Q: The target is an EndoU nuclease domain-containing protein from Mycobacterium talmoniae, and the binder is an 84-residue minibinder.

Target sequence: MPFTPDNAPKVTDAQLAHILVGKPKKNGWSGGHGFGAGKGKSEFPESWDRTKIRDAIDQVLVQPAEIIRKGSTLYFRASVDGLPLAVRVKGRVHGRVQVWTAYPDLPIE

Starting binder: SETYAEMMEKEMLQLGRDEIEDGHVKNEDDLEHTIDILTIQHEEEAREAGISKREFRRIMRRVKRVLLRHFKIVKRERRRRRNQ

Folding the sequences together gives this model.
């Protein structure tokens, strides 16, 4: 059940900033997938600016290779320009959907 | 009748409980991450609904407190099942 380009949920500027830069916590970081962030998380490539990342998220939502449900969350997965991505989506009470987060879908070992 | 602020709080609590019960929250840092996402997703909506910054902070403090309590219960239950 992929989205259409017209109905895909959009990340806000605040969400994208959190995804890339993150927010410090007592024992680490929330978010922080930007290149060079150094938070122990998967990182988007240096060459991907905010516009590219936003477009990649949209592409994953419209043309996912895989959609998996885990509880209340749908995971949309696809590779964009060779980078595997995951976009987590959750429903709202009023029937709308929102992007919860997104990140490079790389194994962490 | 329920106010918009009360409906928003209930929705945030349900979204947070789902994250905890689905296994996305393994520790308190994960819980803080969940709270950050909830804050980002609802802050503009609260402003548009006329909820003051002070009231929104109070709502988020309650949400955090309730979700922390729920997380501790779920974590305790998972440990008990593992030890059986």
């Amino acid at each position: 059940m992929p989205f259409t380009p017209d109905n895909a949920p959009k990340v806000t500027d605040a969400q994208l900033a959190h995804i890339l830069v993150g927010k410090p916590k007592k024992n680490g970081w929330s978010g922080g997938h930007g290149f060079g962030a150094g938070k122990g998380k998967s990182e988007f490539p240096e060459s991907w600016d905010r516009t590219k990342i936003r477009d990649a998220i949209d592409q994953v939502l419209v043309q996912p290779a895989e959609i998996i449900r885990k509880g209340s969350t749908l995971y949309f997965r696809a590779s964009v320009d060779g980078l595997p991505l995951a976009v987590r989506v959750k429903g709202r009470v009023h029937g709308r959907v929102q992007v919860w987060t997104a990140y490079p879908d790389l194994p962490i070992e | 009748s329920e106010t918009y602020a009360e409906m928003m709080e209930k929705e945030m609590l349900q979204l947070g409980r789902d994250e905890i019960e689905d296994g996305h929250v393994k520790n308190e840092d994960d819980l803080e991450h969940t709270i950050d996402i909830l804050t980002i997703q609802h802050e503009e909506e609260a402003r548009e609904a006329g909820i003051s910054k002070r009231e929104f902070r109070r709502i988020m403090r309650r949400v955090k407190r309730v979700l922390l309590r729920h997380f501790k219960i779920v974590k305790r239950e998972r440990r008990r099942r593992r030890n059986q």

Where do they meet?

A: Two binder helices and their connecting loop lie across target strands bearing Trp100 and the basic Arg88, Lys90 and Arg92. The second helix also reaches the target's helical Ala14, Gln15 and His18, and a loop carrying Lys23, Lys25 and Ser30. All structures and binding outcomes here are computed, not measured.

Q: What happens with histidine in place of Glu19, in the binder's first helix?

A: Predicted binding is reduced. Glutamate forms salt bridges with the target's Arg88 and Lys90, hydrogen-bonds to Thr73 and touches Trp100. The histidine design cannot be placed reliably, so its contacts are unknown, but a mostly neutral ring is probably a poor partner for two positive charges.

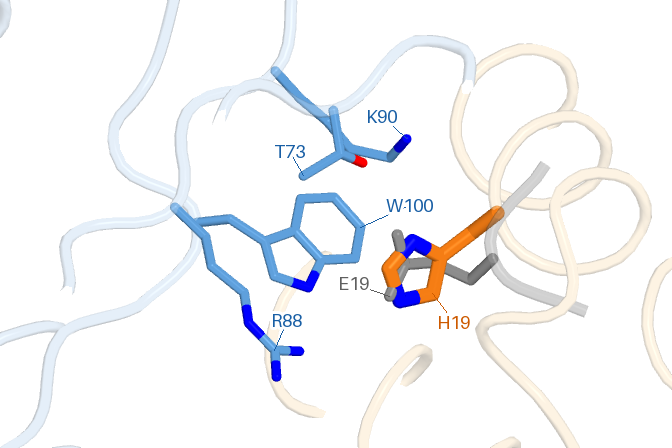
Histidine in place of Glu19 near the target's Thr73, Arg88, Lys90 and Trp100, with the old side chain gray, the new one orange and target residues blue. Dashes in these pictures mark polar contacts in a single prediction; only those that persist from model to model count as bonds in the text.

Q: And methionine in place of Ile37, in the second helix?

A: This design is predicted to bind far worse than the start. Isoleucine rests against the target's Trp100, while methionine yields no trustworthy complex. Both are hydrophobic, so the longer, more flexible chain may simply fit badly.

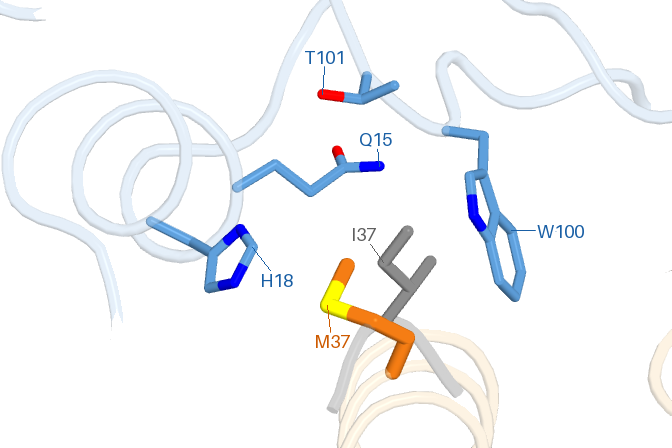
Methionine in place of Ile37, with the target's Gln15, His18, Trp100 and Thr101.

Q: What about asparagine in place of Asp29, early in that helix?

A: Predicted binding is improved, making this the best design so far. Aspartate touches the target's Lys25, whereas the neutral amide lies against Asn27. Elsewhere, binder His42 gains a hydrogen bond to target Arg92, and binder Asp36 loses its salt bridge to target Lys23. The benefit may come from this wider resettling.

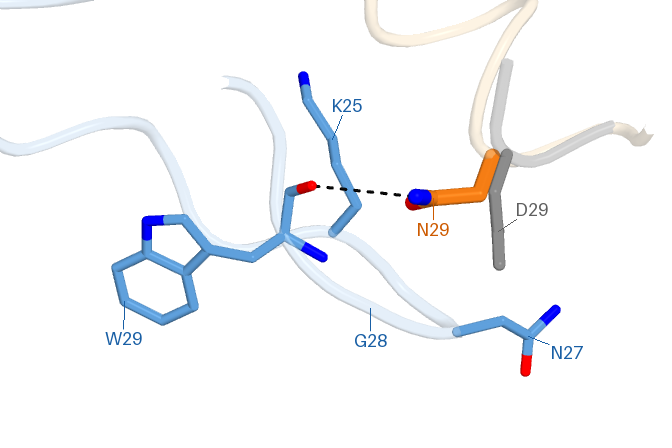
Asparagine in place of Asp29, with the target's Lys25, Asn27, Gly28 and Trp29.

Q: Building on that, how does aspartate in place of Glu19 fare?

A: It is expected to hurt, so glutamate stays. Aspartate keeps both salt bridges, but loses the close fit against target Lys90 and the hydrogen bond glutamate now makes to Trp100. Binder Thr34 also leaves that tryptophan. Reach seems to matter alongside charge, since aspartate is one carbon shorter.

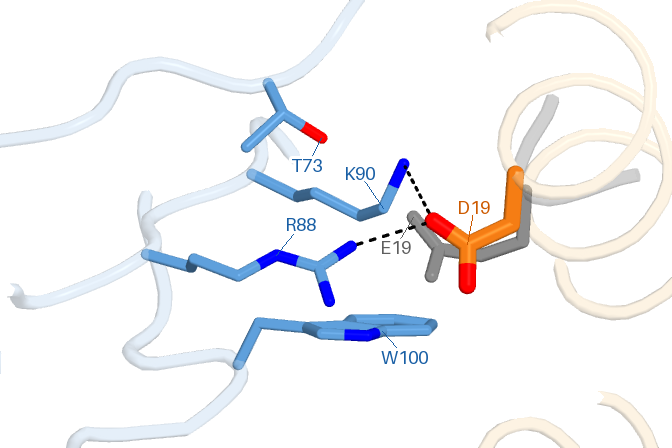
Aspartate in place of Glu19, with the target's Thr73, Arg88, Lys90 and Trp100.

Q: What does phenylalanine in place of His24 do, in the connecting loop?

A: The design is predicted to bind better and becomes the best so far. Histidine sits against the target's Lys70, Tyr75 and Arg88, hydrogen-bonding to the last two. Phenylalanine gives up those bonds but keeps all three neighbours and adds Thr73. A nonpolar ring plausibly suits the tyrosine and the carbon stems of the basic side chains.

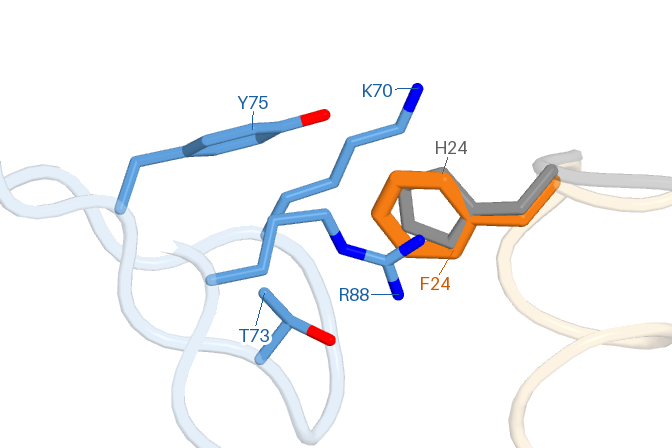
Phenylalanine in place of His24, with the target's Lys70, Thr73, Tyr75 and Arg88.

Q: With Phe24 present, what about aspartate in place of Glu19?

A: Predicted binding is greatly reduced, and the edit is dropped. Again the salt bridges survive, while the hydrogen bond to target Trp100 and the snug fit against Lys90 go. These similar losses do not explain why the penalty is larger here.

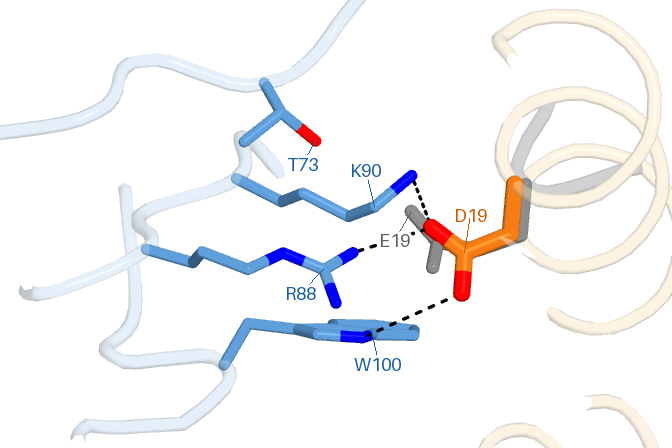
Aspartate in place of Glu19 in the Phe24 design, with the target's Thr73, Arg88, Lys90 and Trp100.

Q: And asparagine in place of Asp22, in the first helix?

A: It is predicted to bind much worse than the best design so far. Aspartate nestles against target Gly71 and hydrogen-bonds to Ser72, including its backbone. Asparagine shifts to Lys70, making a backbone hydrogen bond there. Contacts gained elsewhere do not compensate, suggesting that this target turn prefers a carboxylate, whose two oxygens both accept hydrogen bonds.

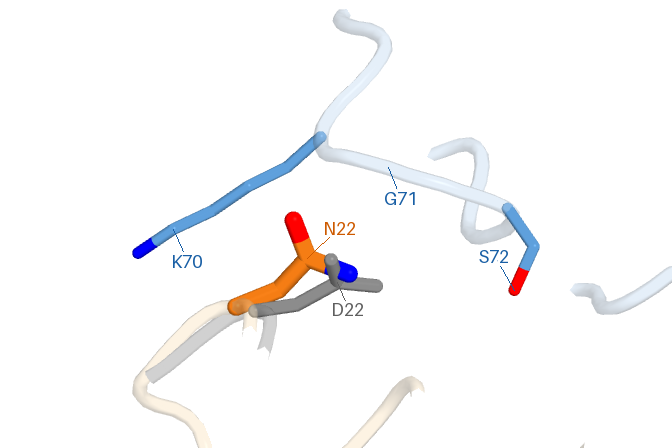
Asparagine in place of Asp22, with the target's Lys70, Gly71 and Ser72.

Q: How about glutamate in place of His33, in the second helix?

A: This edit is expected to help and is carried forward. Histidine hydrogen-bonds to the target's Ser30. Glutamate loses that bond but stays against the serine and forms a salt bridge with target Lys41, while binder Ile37 gains contact with target His18. The new charge pair is a likely contributor.

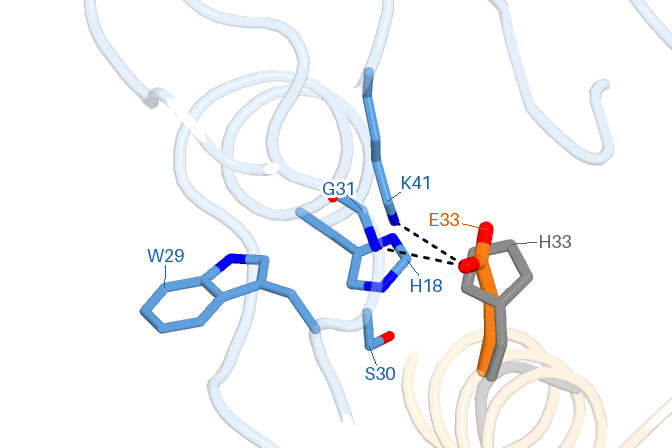
Glutamate in place of His33, with the target's His18, Trp29, Ser30, Gly31 and Lys41.

Q: What happens with serine in place of Asn29 together with arginine in place of Asp36, both in the second helix?

A: The pair is expected to hurt badly, and neither is kept. Beforehand, Asn29 touches target Asn27, while Asp36 pairs with target Lys25 and hydrogen-bonds to Ser30. Afterwards there is no dependable binding arrangement. Arginine could repel the nearby lysines, but the two edits' effects cannot be separated.

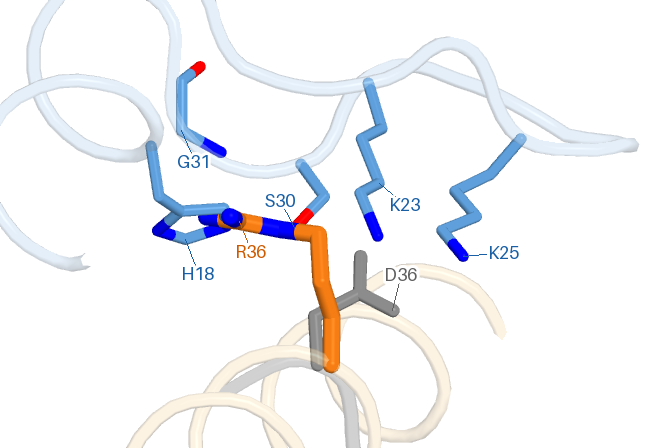
Arginine in place of Asp36, laid onto the earlier design's pose, with the target's His18, Lys23, Lys25, Ser30 and Gly31.

Q: And arginine in place of Glu11, in the first helix?

A: Predicted binding is reduced relative to the best design so far. Glutamate makes a salt bridge with target Arg92 and a hydrogen bond to the backbone of Val93. Arginine instead reaches the target's His94 and Gln98 and lies close to the like-charged Arg96. Binder His42 and Glu45 also lose hold of Arg92, so the charge reversal appears to unsettle the whole patch.

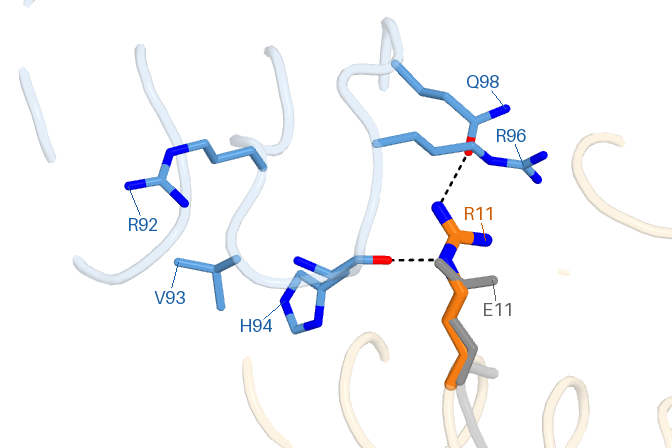
Arginine in place of Glu11, with the target's Arg92, Val93, His94, Arg96 and Gln98.

Q: What about glutamine in place of Glu6, earlier in that helix?

A: Predicted binding is essentially unchanged, and Glu6 stays. Neither side chain makes lasting contact with the target, so this charge seems to matter little.

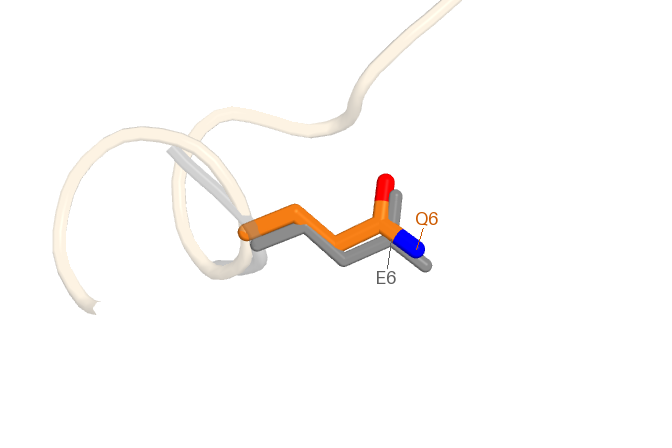
Glutamine in place of Glu6, with no target residue close enough to draw.

Q: How does alanine in place of Ile37 fare?

A: The design is predicted to bind far worse, so isoleucine remains. Isoleucine spans the target's His18 and Trp100, but alanine reaches only the tryptophan. Binder Glu19 also loses its hydrogen bond to Trp100. Taken with methionine, this suggests a space that needs filling with a particular shape.

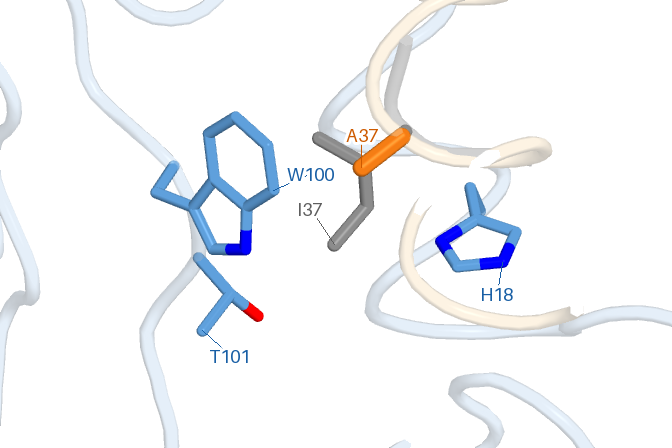
Alanine in place of Ile37, with the target's His18, Trp100 and Thr101.

Q: And glutamine in place of Asp36?

A: Predicted binding is sharply reduced, and the edit is discarded. Glutamine keeps the hydrogen bond to target Ser30 and touches Lys23, but cannot form the salt bridge with Lys25. This lysine-rich loop probably favors a negative charge here, which also fits the design containing Arg36.

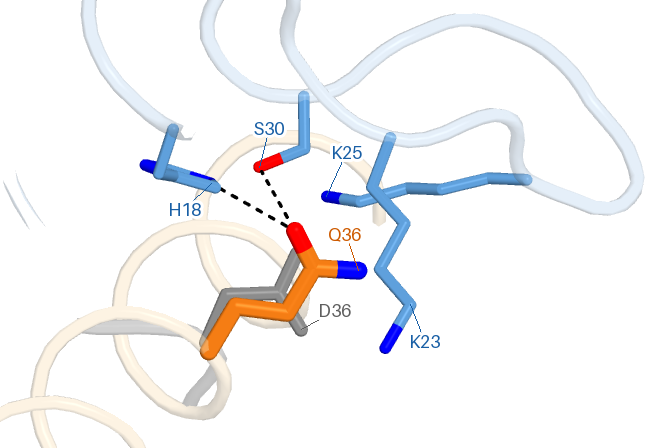
Glutamine in place of Asp36, with the target's His18, Lys23, Lys25 and Ser30.

Q: What does glycine in place of Ser1 do, at the binder's N-terminus?

A: It leaves predicted binding about the same and is not adopted. Neither residue engages the target steadily. Binder Leu15 picks up contact with target Lys90, without evident benefit.

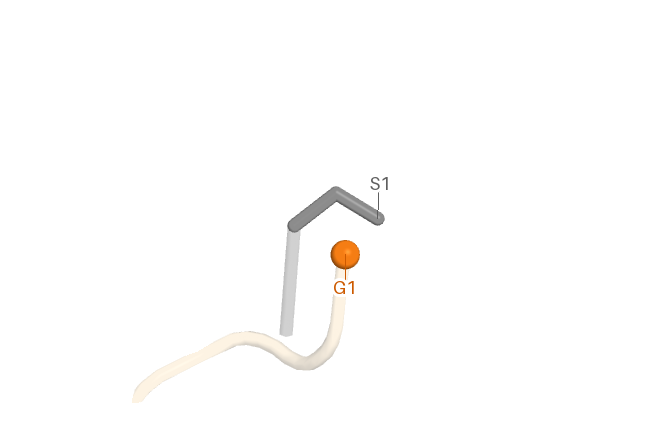
Glycine in place of Ser1, with no target residue near enough to show.

Q: What about glutamine in place of Glu48, late in the second helix?

A: No real change in binding is predicted, so glutamate stays. Neither the acid nor the amide has a steady target partner, which probably explains the indifference.

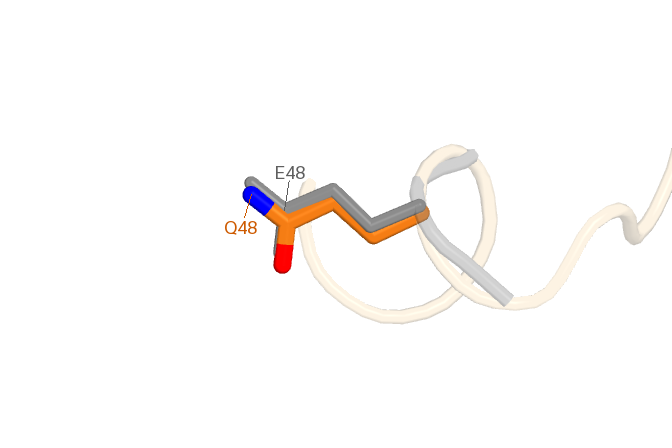
Glutamine in place of Glu48, with no target residue within drawing range.

Q: And proline in place of Tyr4, in the first helix, together with leucine in place of Gln41, in the second?

A: This design is predicted to bind better, and both edits are kept. Position 4 has no persistent target contact either way. Gln41 lies against the target's Gln98 and Trp100, and leucine keeps both while adding Gln15. More nonpolar surface beside the tryptophan is a plausible explanation, but neither edit is tested alone, so neither can take the credit.

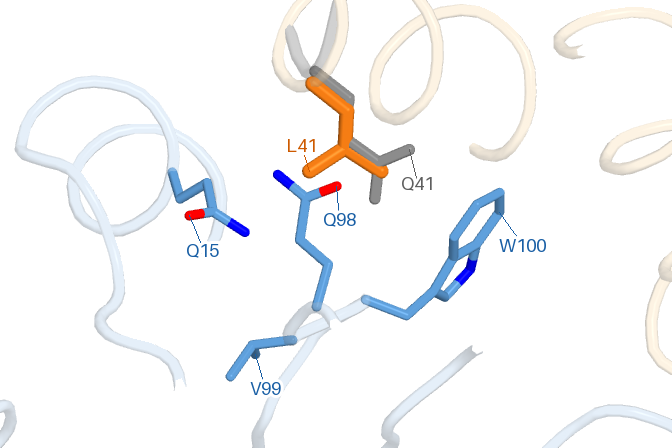
Leucine in place of Gln41, with the target's Gln15, Gln98, Val99 and Trp100.

Q: Which design is best overall?

A: That one, carrying Pro4, Phe24, Asn29, Glu33 and Leu41. It is predicted to bind far better than the start, with a confidently modelled interface.

Its sequence: SETPAEMMEKEMLQLGRDEIEDGFVKNENDLEETIDILTILHEEEAREAGISKREFRRIMRRVKRVLLRHFKIVKRERRRRRNQ

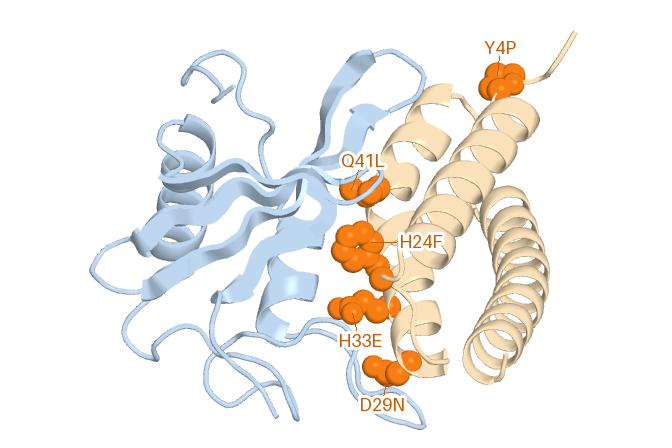
The whole final complex, with the target pale blue, the binder pale orange and side chains that differ from the start as orange spheres.

Q: What does this target want from a binder?

A: The predictions favor a nonpolar core surrounded by well-placed acids. Binder Thr34, Ile37, Leu38 and Leu41 cover target Trp100, and Ile40 meets the target helix. Position 37 prefers isoleucine to a smaller or longer side chain, and position 24 favors a nonpolar aromatic ring beside target Tyr75.

Around that core, binder Glu19 needs both charge and length for target Arg88, Lys90 and Trp100. Binder Glu11 and Glu45 pair with target Arg92, Asp22 holds target Ser72, Glu33 reaches target Lys41, and Glu32 and Asp36 pair with target Lys25. Acid is not preferred everywhere, since neutral asparagine does better at position 29.

The predictions argue against shortening Glu19, neutralizing the acids at 19, 22 or 36, and reversing the charge at 11. The edits at positions 1, 6 and 48, which lack steady target contacts, offer no expected gain.